# Reading a minibinder's interface with human Neogenin

Target, human Neogenin: GSSGSSGEHAPATTGPLPSAPRDVVASLVSTRFIKLTWRTPASDPHGDNLTYSVFYTKEGIARERVENTSHPGEMQVTIQNLMPATVYIFRVMAQNKHGSGESSAPLRVETQPESGPSSG

Starting binder, 92 residues: EYVFEVRTERENGVEEREVTLEVTREQFESLLLINLLEFGPDATVEVDGNTIIVTETDPDDPYTYIYFFSSRSEATLRRVLRERRRLLRRLR

Predicted complex (target, then binder):
Amino acid sequence: GSSGSSGEHAPATTGPLPSAPRDVVASLVSTRFIKLTWRTPASDPHGDNLTYSVFYTKEGIARERVENTSHPGEMQVTIQNLMPATVYIFRVMAQNKHGSGESSAPLRVETQPESGPSSG
Amino acid sequence: EYVFEVRTERENGVEEREVTLEVTREQFESLLLINLLEFGPDATVEVDGNTIIVTETDPDDPYTYIYFFSSRSEATLRRVLRERRRLLRRLR
């Protein structure tokens, strides 16, 4: 599996890392932005002090962009400046004082196309 | 038939991720070029045999990311890198 080297005493600091955030979904999908929401990891050794990083990129592109939550406990982020009619791959990981935990499964979301004939 | 495969590592607390797509040869070259153009001027691009290694440090993220772009053919890599250099000159 994805955690082949389970790290008792992981390299960043000592201590257990959070499991993957749950129920990652796109709660709002537009032509140029996507809002993601999720739930806390099932294994959350430090409770309410988690922050989250959202990694995303266009399908087929390896270089990911990252967007971090602003405040501990926030479980949503809006990813802006996206291209219309474009498939993006998202993953979310939680971070505690010991480091970054497991990433969620990739979530594939396509932005809406720009309207053809608009109010014309 | 080609497989576009990129492995990514994060320097601290090793994280491996893989992008894998079945593509034609022409699609492979285009996808590789598009990927390489995503990196800014501060990224290091090296060739090691049939692999292009890109190293990038994001000033907003304390980690260094290393990307391994594999090809069956060294000639393919060189052709794509020439095209990348050509396109970057036009953006001067």
């Amino acid at each position: 599996g994805s955690s082949g080297s389970s790290g008792e005493h992981a390299p960043a600091t000592t201590g257990p890392l959070p499991s993957a955030p749950r129920d990652v979904v796109a709660s709002l999908v537009s032509t140029r932005f996507i809002k993601l929401t999720w739930r806390t990891p099932a294994s959350d050794p430090h409770g309410d002090n988690l922050t989250y990083s959202v990694f995303y990129t266009k399908e087929g592109i390896a270089r990911e962009r990252v967007e971090n939550t602003s405040h501990p406990g926030e479980m949503q982020v809006t990813i802006q400046n996206l291209m219309p009619a474009t498939v993006y791959i998202f993953r979310v990981m939680a971070q505690n004082k010991h480091g970054s935990g497991e990433s969620s499964a990739p979530l594939r979301v396509e932005t809406q196309p720009e309207s053809g004939p608009s109010s014309g | 038939e080609y497989v576009f495969e990129v492995r990514t590592e994060r320097e601290n607390g090793v994280e491996e991720r893989e992008v894998t797509l079945e593509v034609t040869r022409e699609q492979f070259e285009s996808l590789l070029l598009i990927n390489l153009l995503e990196f800014g001027p501060d990224a290091t691009v090296e060739v090691d045999g049939n692999t292009i290694i890109v190293t990038e440090t994001d000033p907003d993220d304390p980690y260094t990311y290393i990307y391994f772009f594999s090809s069956r053919s060294e000639a393919t890599l060189r052709r794509v890198l020439r095209e990348r250099r050509r396109l970057l000159r036009r953006l001067r």

The site centres on a target loop running from G60 to E64, beside a strand surface that includes F55 and R91. The starting binder meets this loop with its first helix and its sheet, whose E15, R17 and E56 form salt bridges to target R91, E64 and R63, respectively.

All structures and binding effects described here come from prediction, not from experiments. Each step makes replacements in the incumbent, the best binder so far, and is compared with it.

## 1. Y67->F

With Y67->F, the modelled interface deteriorates. The ring, on the binder's fifth strand, still rests against target A62 and R63, although binder V19 loses touch with target G60. The missing hydroxyl may matter, but the local contacts do not show why. Tyrosine stays.

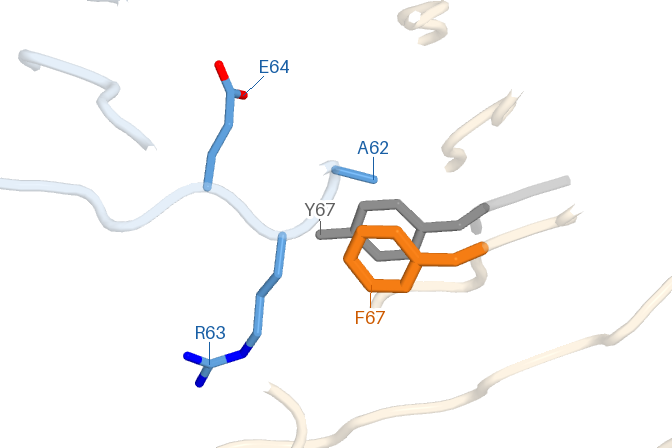
Y67->F near target A62, R63 and E64, with the old side chain gray, the new one orange and target residues blue. These views use one predicted model apiece and draw its polar contacts as dashes; the text follows the consensus of the predictions, so the two can differ.

## 2. R17->I + E38->L + Y63->F

The modelled interface deteriorates sharply under R17->I + E38->L + Y63->F, and no reliable pose emerges. In the incumbent, strand residue R17 pairs with target E64 and hydrogen-bonds to the target's A62 backbone; isoleucine can do neither. Binder E38 lies against target I61 and R63, while binder Y63 only grazes target S100. Lost polar interactions are a plausible cause, though no single replacement can be blamed.

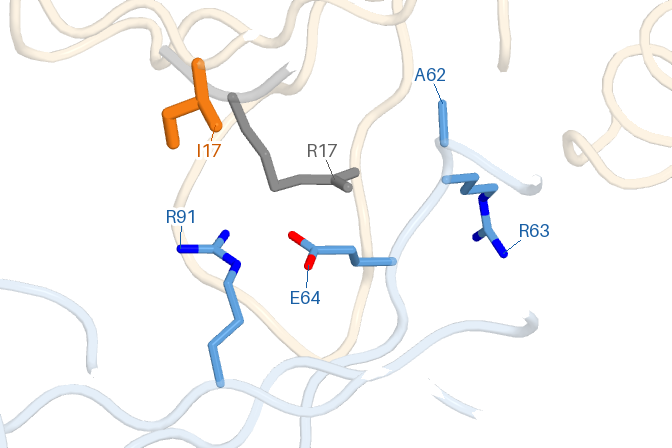
R17->I, laid onto the earlier pose, beside target A62, R63, E64 and R91.

## 3. L31->T + N35->L + E38->Y

L31->T + N35->L + E38->Y makes the modelled interface deteriorate severely, leaving the binder's placement uncertain. All three sit in the first helix, where L31 touches target G60, N35 hydrogen-bonds to the backbone of target G60 and A62, and E38 meets target I61 and R63. Leucine is close to asparagine in size but lacks its bonding amide, one possible explanation among these changes.

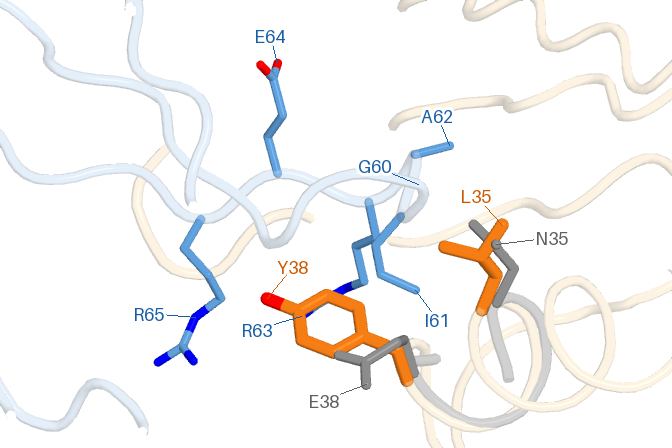
N35->L and E38->Y, laid onto the earlier pose, with target G60 through R65.

## 4. V19->M

The modelled interface improves with V19->M. Valine on the binder's second strand touches target G60 and A62; methionine keeps both and adds I61. Its longer, flexible, nonpolar chain probably follows the loop's surface more closely. This variant becomes the incumbent.

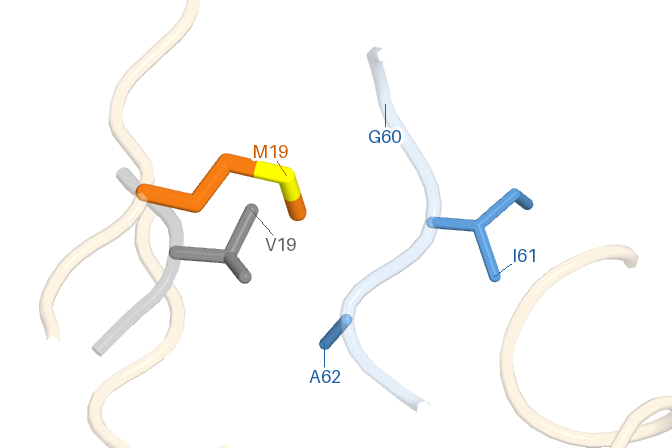
V19->M beside target G60, I61 and A62.

## 5. R10->P

After R10->P, the modelled interface deteriorates. Arginine on the binder's first strand only brushes target F55, M93 and S100, and proline makes no consistent contact. Those light touches may count, or proline may disturb the strand, since it has no backbone NH. R10 is retained.

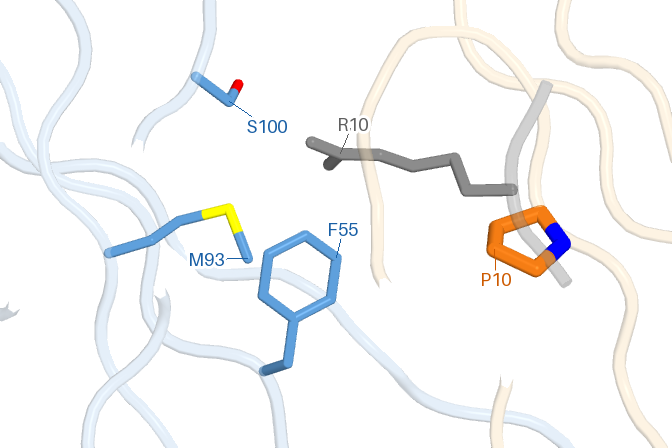
R10->P with target F55, M93 and S100.

## 6. E15->D + Y65->F + Y67->D

A large deterioration of the modelled interface follows E15->D + Y65->F + Y67->D. The binder shifts. Its D15 keeps the salt bridge to target R91 but lies near the like-charged target E64. On the fifth strand, position 65 trades a faint contact with target F55 for faint ones with R63 and E64, and D67 barely reaches target R63, where tyrosine covered both that residue and A62.

Binder M19, E56 and F69 also lose packing against the target loop. New contacts from binder R10 and I34 evidently do not compensate.

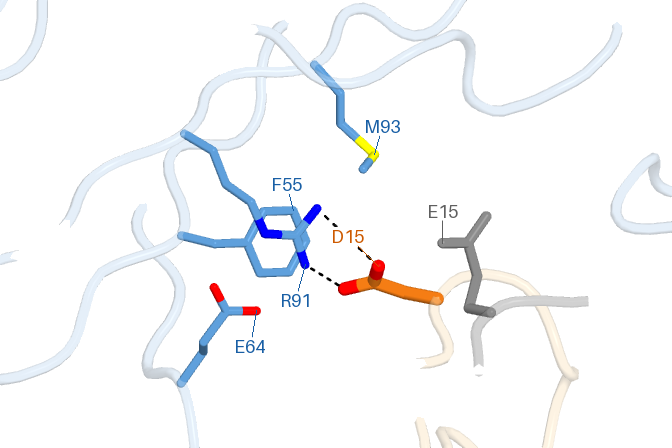
E15->D, with the old binder laid onto the new pose, near target F55, E64, R91 and M93.

## 7. N35->W

N35->W alone causes the modelled interface to deteriorate drastically, with no dependable pose. The binder's asparagine lies against target I61 while bonding to the backbone on either side, at G60 and A62. A bulky indole is unlikely to fit that space or reproduce those bonds.

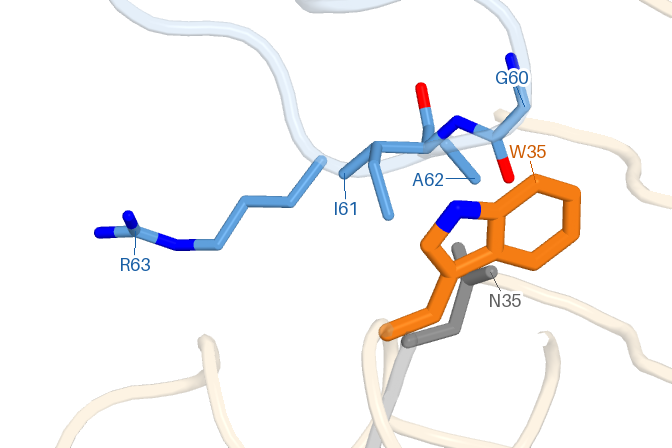
N35->W, laid onto the earlier pose, beside target G60, I61, A62 and R63.

## 8. E22->K + D60->Q + Y65->R

With E22->K + D60->Q + Y65->R, the modelled interface improves, and all three are carried forward. Binder position 22 has no steady target contact before or after. Loop residue D60 had none either, but Q60 rests on target V66, hydrogen-bonds to its backbone and makes a backbone hydrogen bond with target N68. Binder R65 packs against target F55, which tyrosine only grazed, and bonds to the target's E64 backbone.

Elsewhere, binder D61 meets target F55, and binder E38 and Y67 gain hydrogen bonds to target R63 and E64, respectively. Longer polar side chains at 60 and 65 plausibly extend the interface, but their contributions cannot be separated.

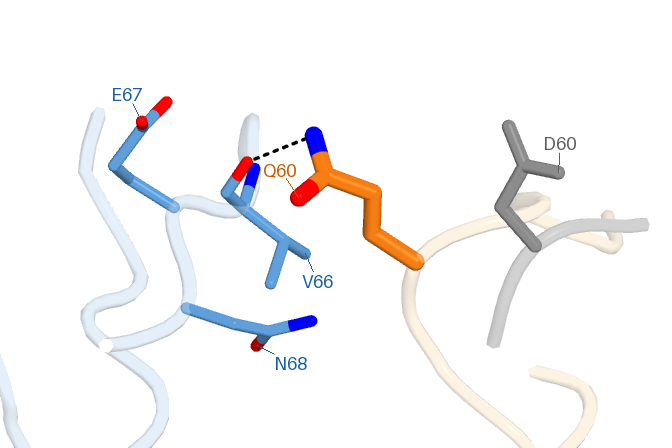
D60->Q, with the old binder laid onto the new pose, beside target V66, E67 and N68.

## 9. Y63->L

The modelled interface deteriorates with Y63->L, so tyrosine remains. This binder loop residue skims target G99 and S100, whereas leucine makes no stable contact. The ring may supply reach or support its own loop; such light contacts leave the reason open.

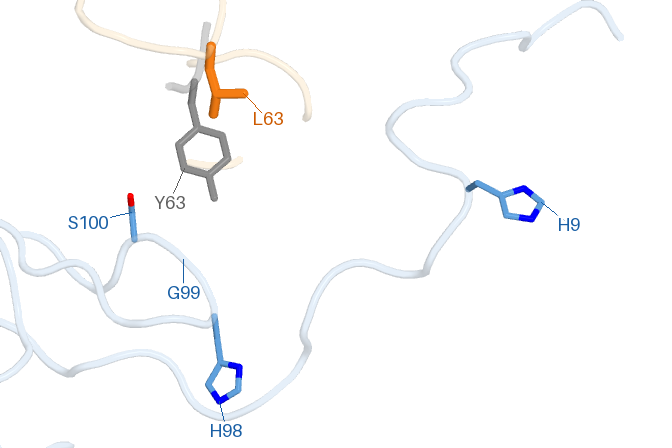
Y63->L near target H9, H98, G99 and S100.

## 10. E56->M

Under E56->M, the modelled interface deteriorates greatly. Methionine on the binder's fourth strand still lies against target R63 but cannot form glutamate's salt bridge. The pose moves: binder L31 and I34 gain contacts with the target loop, while Q60 loses its packing on target V66 and its bond to N68, and binder D61 leaves target F55. The charge pair appears to help position the whole binder.

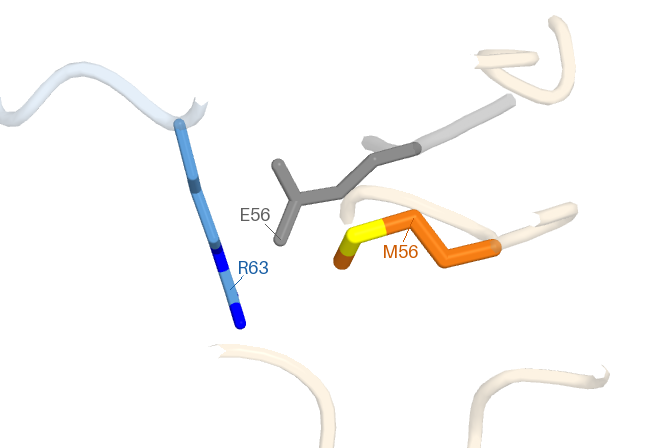
E56->M beside target R63.

## 11. R10->N + R17->K + L21->P

R10->N + R17->K + L21->P brings a steep deterioration of the modelled interface. In the incumbent, R10 hydrogen-bonds to target S100, R17 lies against target E64 and R91 and pairs with the former, and L21 grazes target G60. None of the new residues holds a contact, and the shifted pose costs binder Q60, D61 and R65 interactions too. Lysine's charge does not preserve the salt bridge here, although proline in the same strand could be responsible.

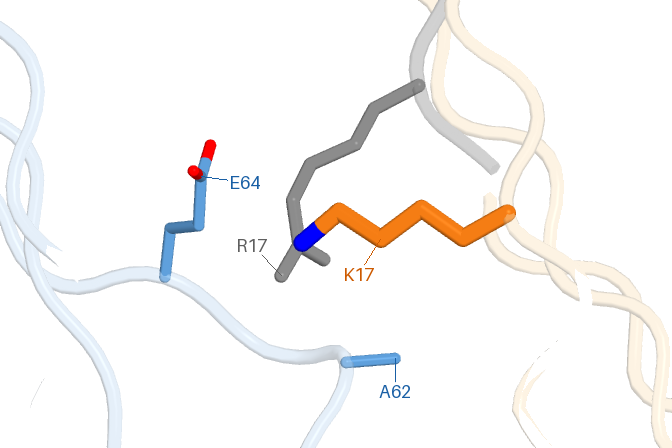
R17->K, with the old binder laid onto the new pose, near target A62 and E64.

## 12. M19->T + D58->N + R65->E

For M19->T + D58->N + R65->E, the modelled interface deteriorates heavily. Short, polar threonine loses methionine's contacts with target G60, I61 and A62. Binder N58 loses a faint touch on target V66, and binder E65 keeps neither of arginine's interactions with target F55 and E64. Repulsion from that target glutamate may contribute, but the replacements are not tested separately.

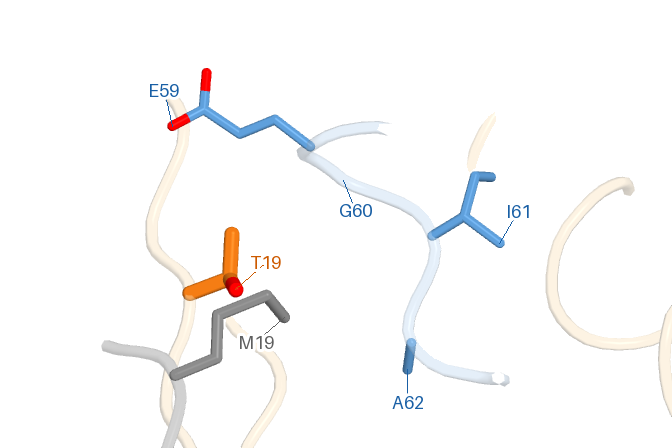
M19->T beside target E59, G60, I61 and A62.

## 13. M19->Q + E56->S + Q60->K

The modelled interface deteriorates badly with M19->Q + E56->S + Q60->K, and no credible pose is found. The binder loses its nonpolar cover for the target loop, its acidic partner for target R63, and the amide that bonds to target V66. Step 10 suggests that losing E56 could suffice, so little can be concluded about the other two.

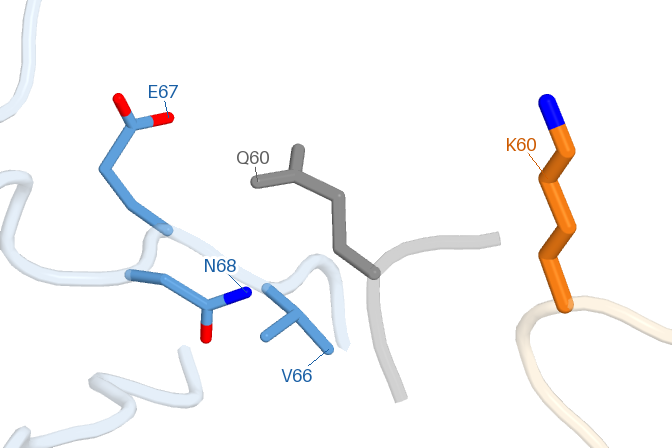
Q60->K, laid onto the earlier pose, near target V66, E67 and N68.

## 14. N35->F

N35->F leaves the modelled interface greatly deteriorated and the pose unresolved. Phenylalanine cannot supply asparagine's hydrogen bonds to the backbone of target G60 and A62. Tryptophan, and leucine in combination, gave the same result, suggesting that this helix position needs a compact polar group.

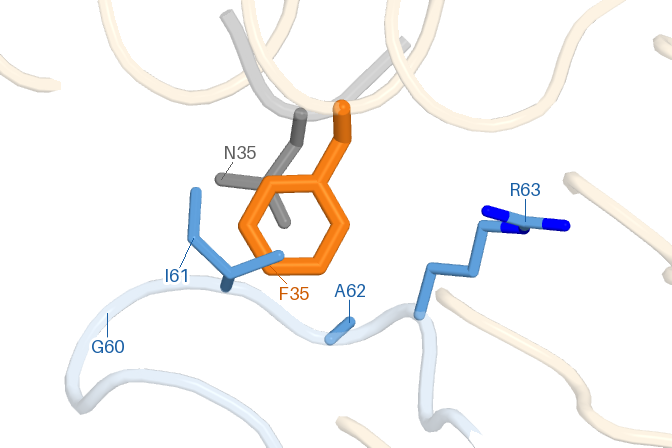
N35->F, laid onto the earlier pose, with target G60, I61, A62 and R63.

## 15. R10->E

With R10->E, the modelled interface deteriorates. The hydrogen bond to target S100 disappears, as do binder Q60's packing on target V66, its bond to N68, and binder D61's contact with target F55. Binder L31 regains target G60. Neither proline, asparagine nor glutamate keeps a contact here, so arginine's reach probably matters.

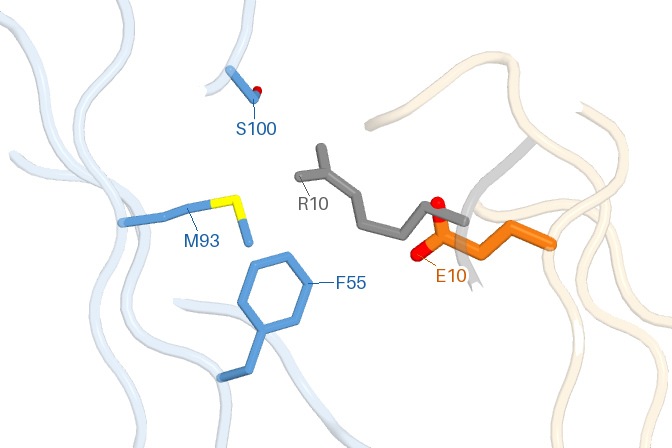
R10->E near target F55, M93 and S100.

## 16. M19->I

M19->I makes the modelled interface deteriorate sharply. Isoleucine touches target A62 but misses G60 and I61. Binder Q60 and D61 lose the same contacts as in step 15, while L31 again meets target G60. Hydrophobicity alone seems insufficient: isoleucine, like valine and threonine, branches next to the backbone and lacks methionine's reach.

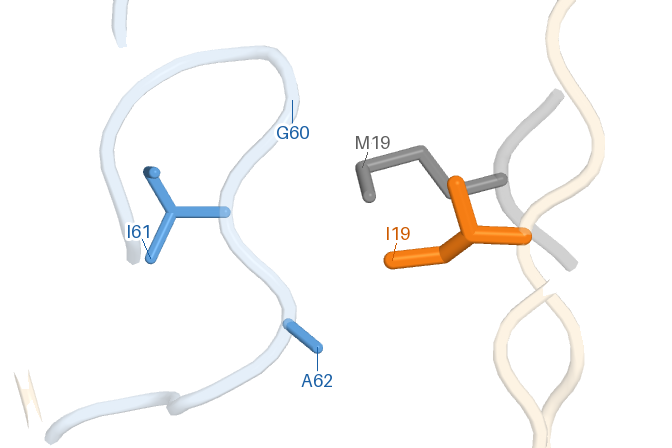
M19->I beside target G60, I61 and A62.

## The best design and what Neogenin asks of a binder

The best design is the incumbent from step 8, carrying V19->M + E22->K + D60->Q + Y65->R. Its modelled interface is greatly improved over the start and is predicted with confidence.

Final binder: EYVFEVRTERENGVEEREMTLKVTREQFESLLLINLLEFGPDATVEVDGNTIIVTETDPQDPYTRIYFFSSRSEATLRRVLRERRRLLRRLR

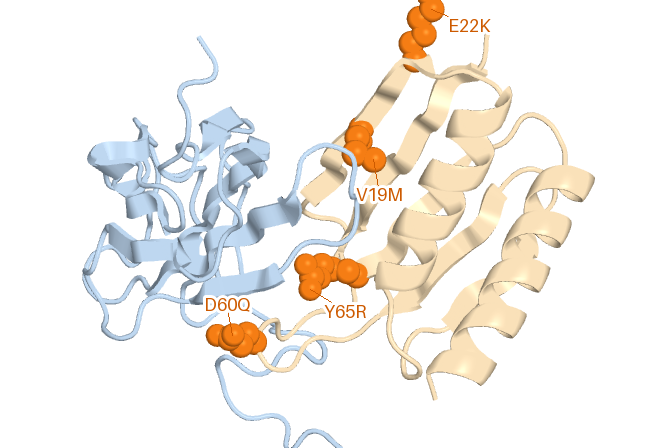
The whole final complex, with the target pale blue, the binder pale orange and side chains that differ from the start as orange spheres.

The predictions favor a close fit around the target's G60 to E64 loop. Single replacements support a compact amide at binder 35 for the loop's backbone, a long, flexible, nonpolar side chain at 19, an acid at 56 facing target R63, and tyrosine at 67. They also favor binder R10 and Y63 near target S100.

Evidence is less direct for the salt bridges from binder E15 and R17 to target R91 and E64, for binder E38 against the loop, and for binder Q60 and R65, which reach target V66, N68, F55 and E64. These positions change only in combinations, but the predictions favor keeping their long polar side chains.

They argue against aromatic bulk at binder 35, short or beta-branched residues at 19, removing the charge at 56, and proline in the contacting strands. Above all, they disfavor trading a well-placed hydrogen bond or salt bridge for mere hydrophobic surface.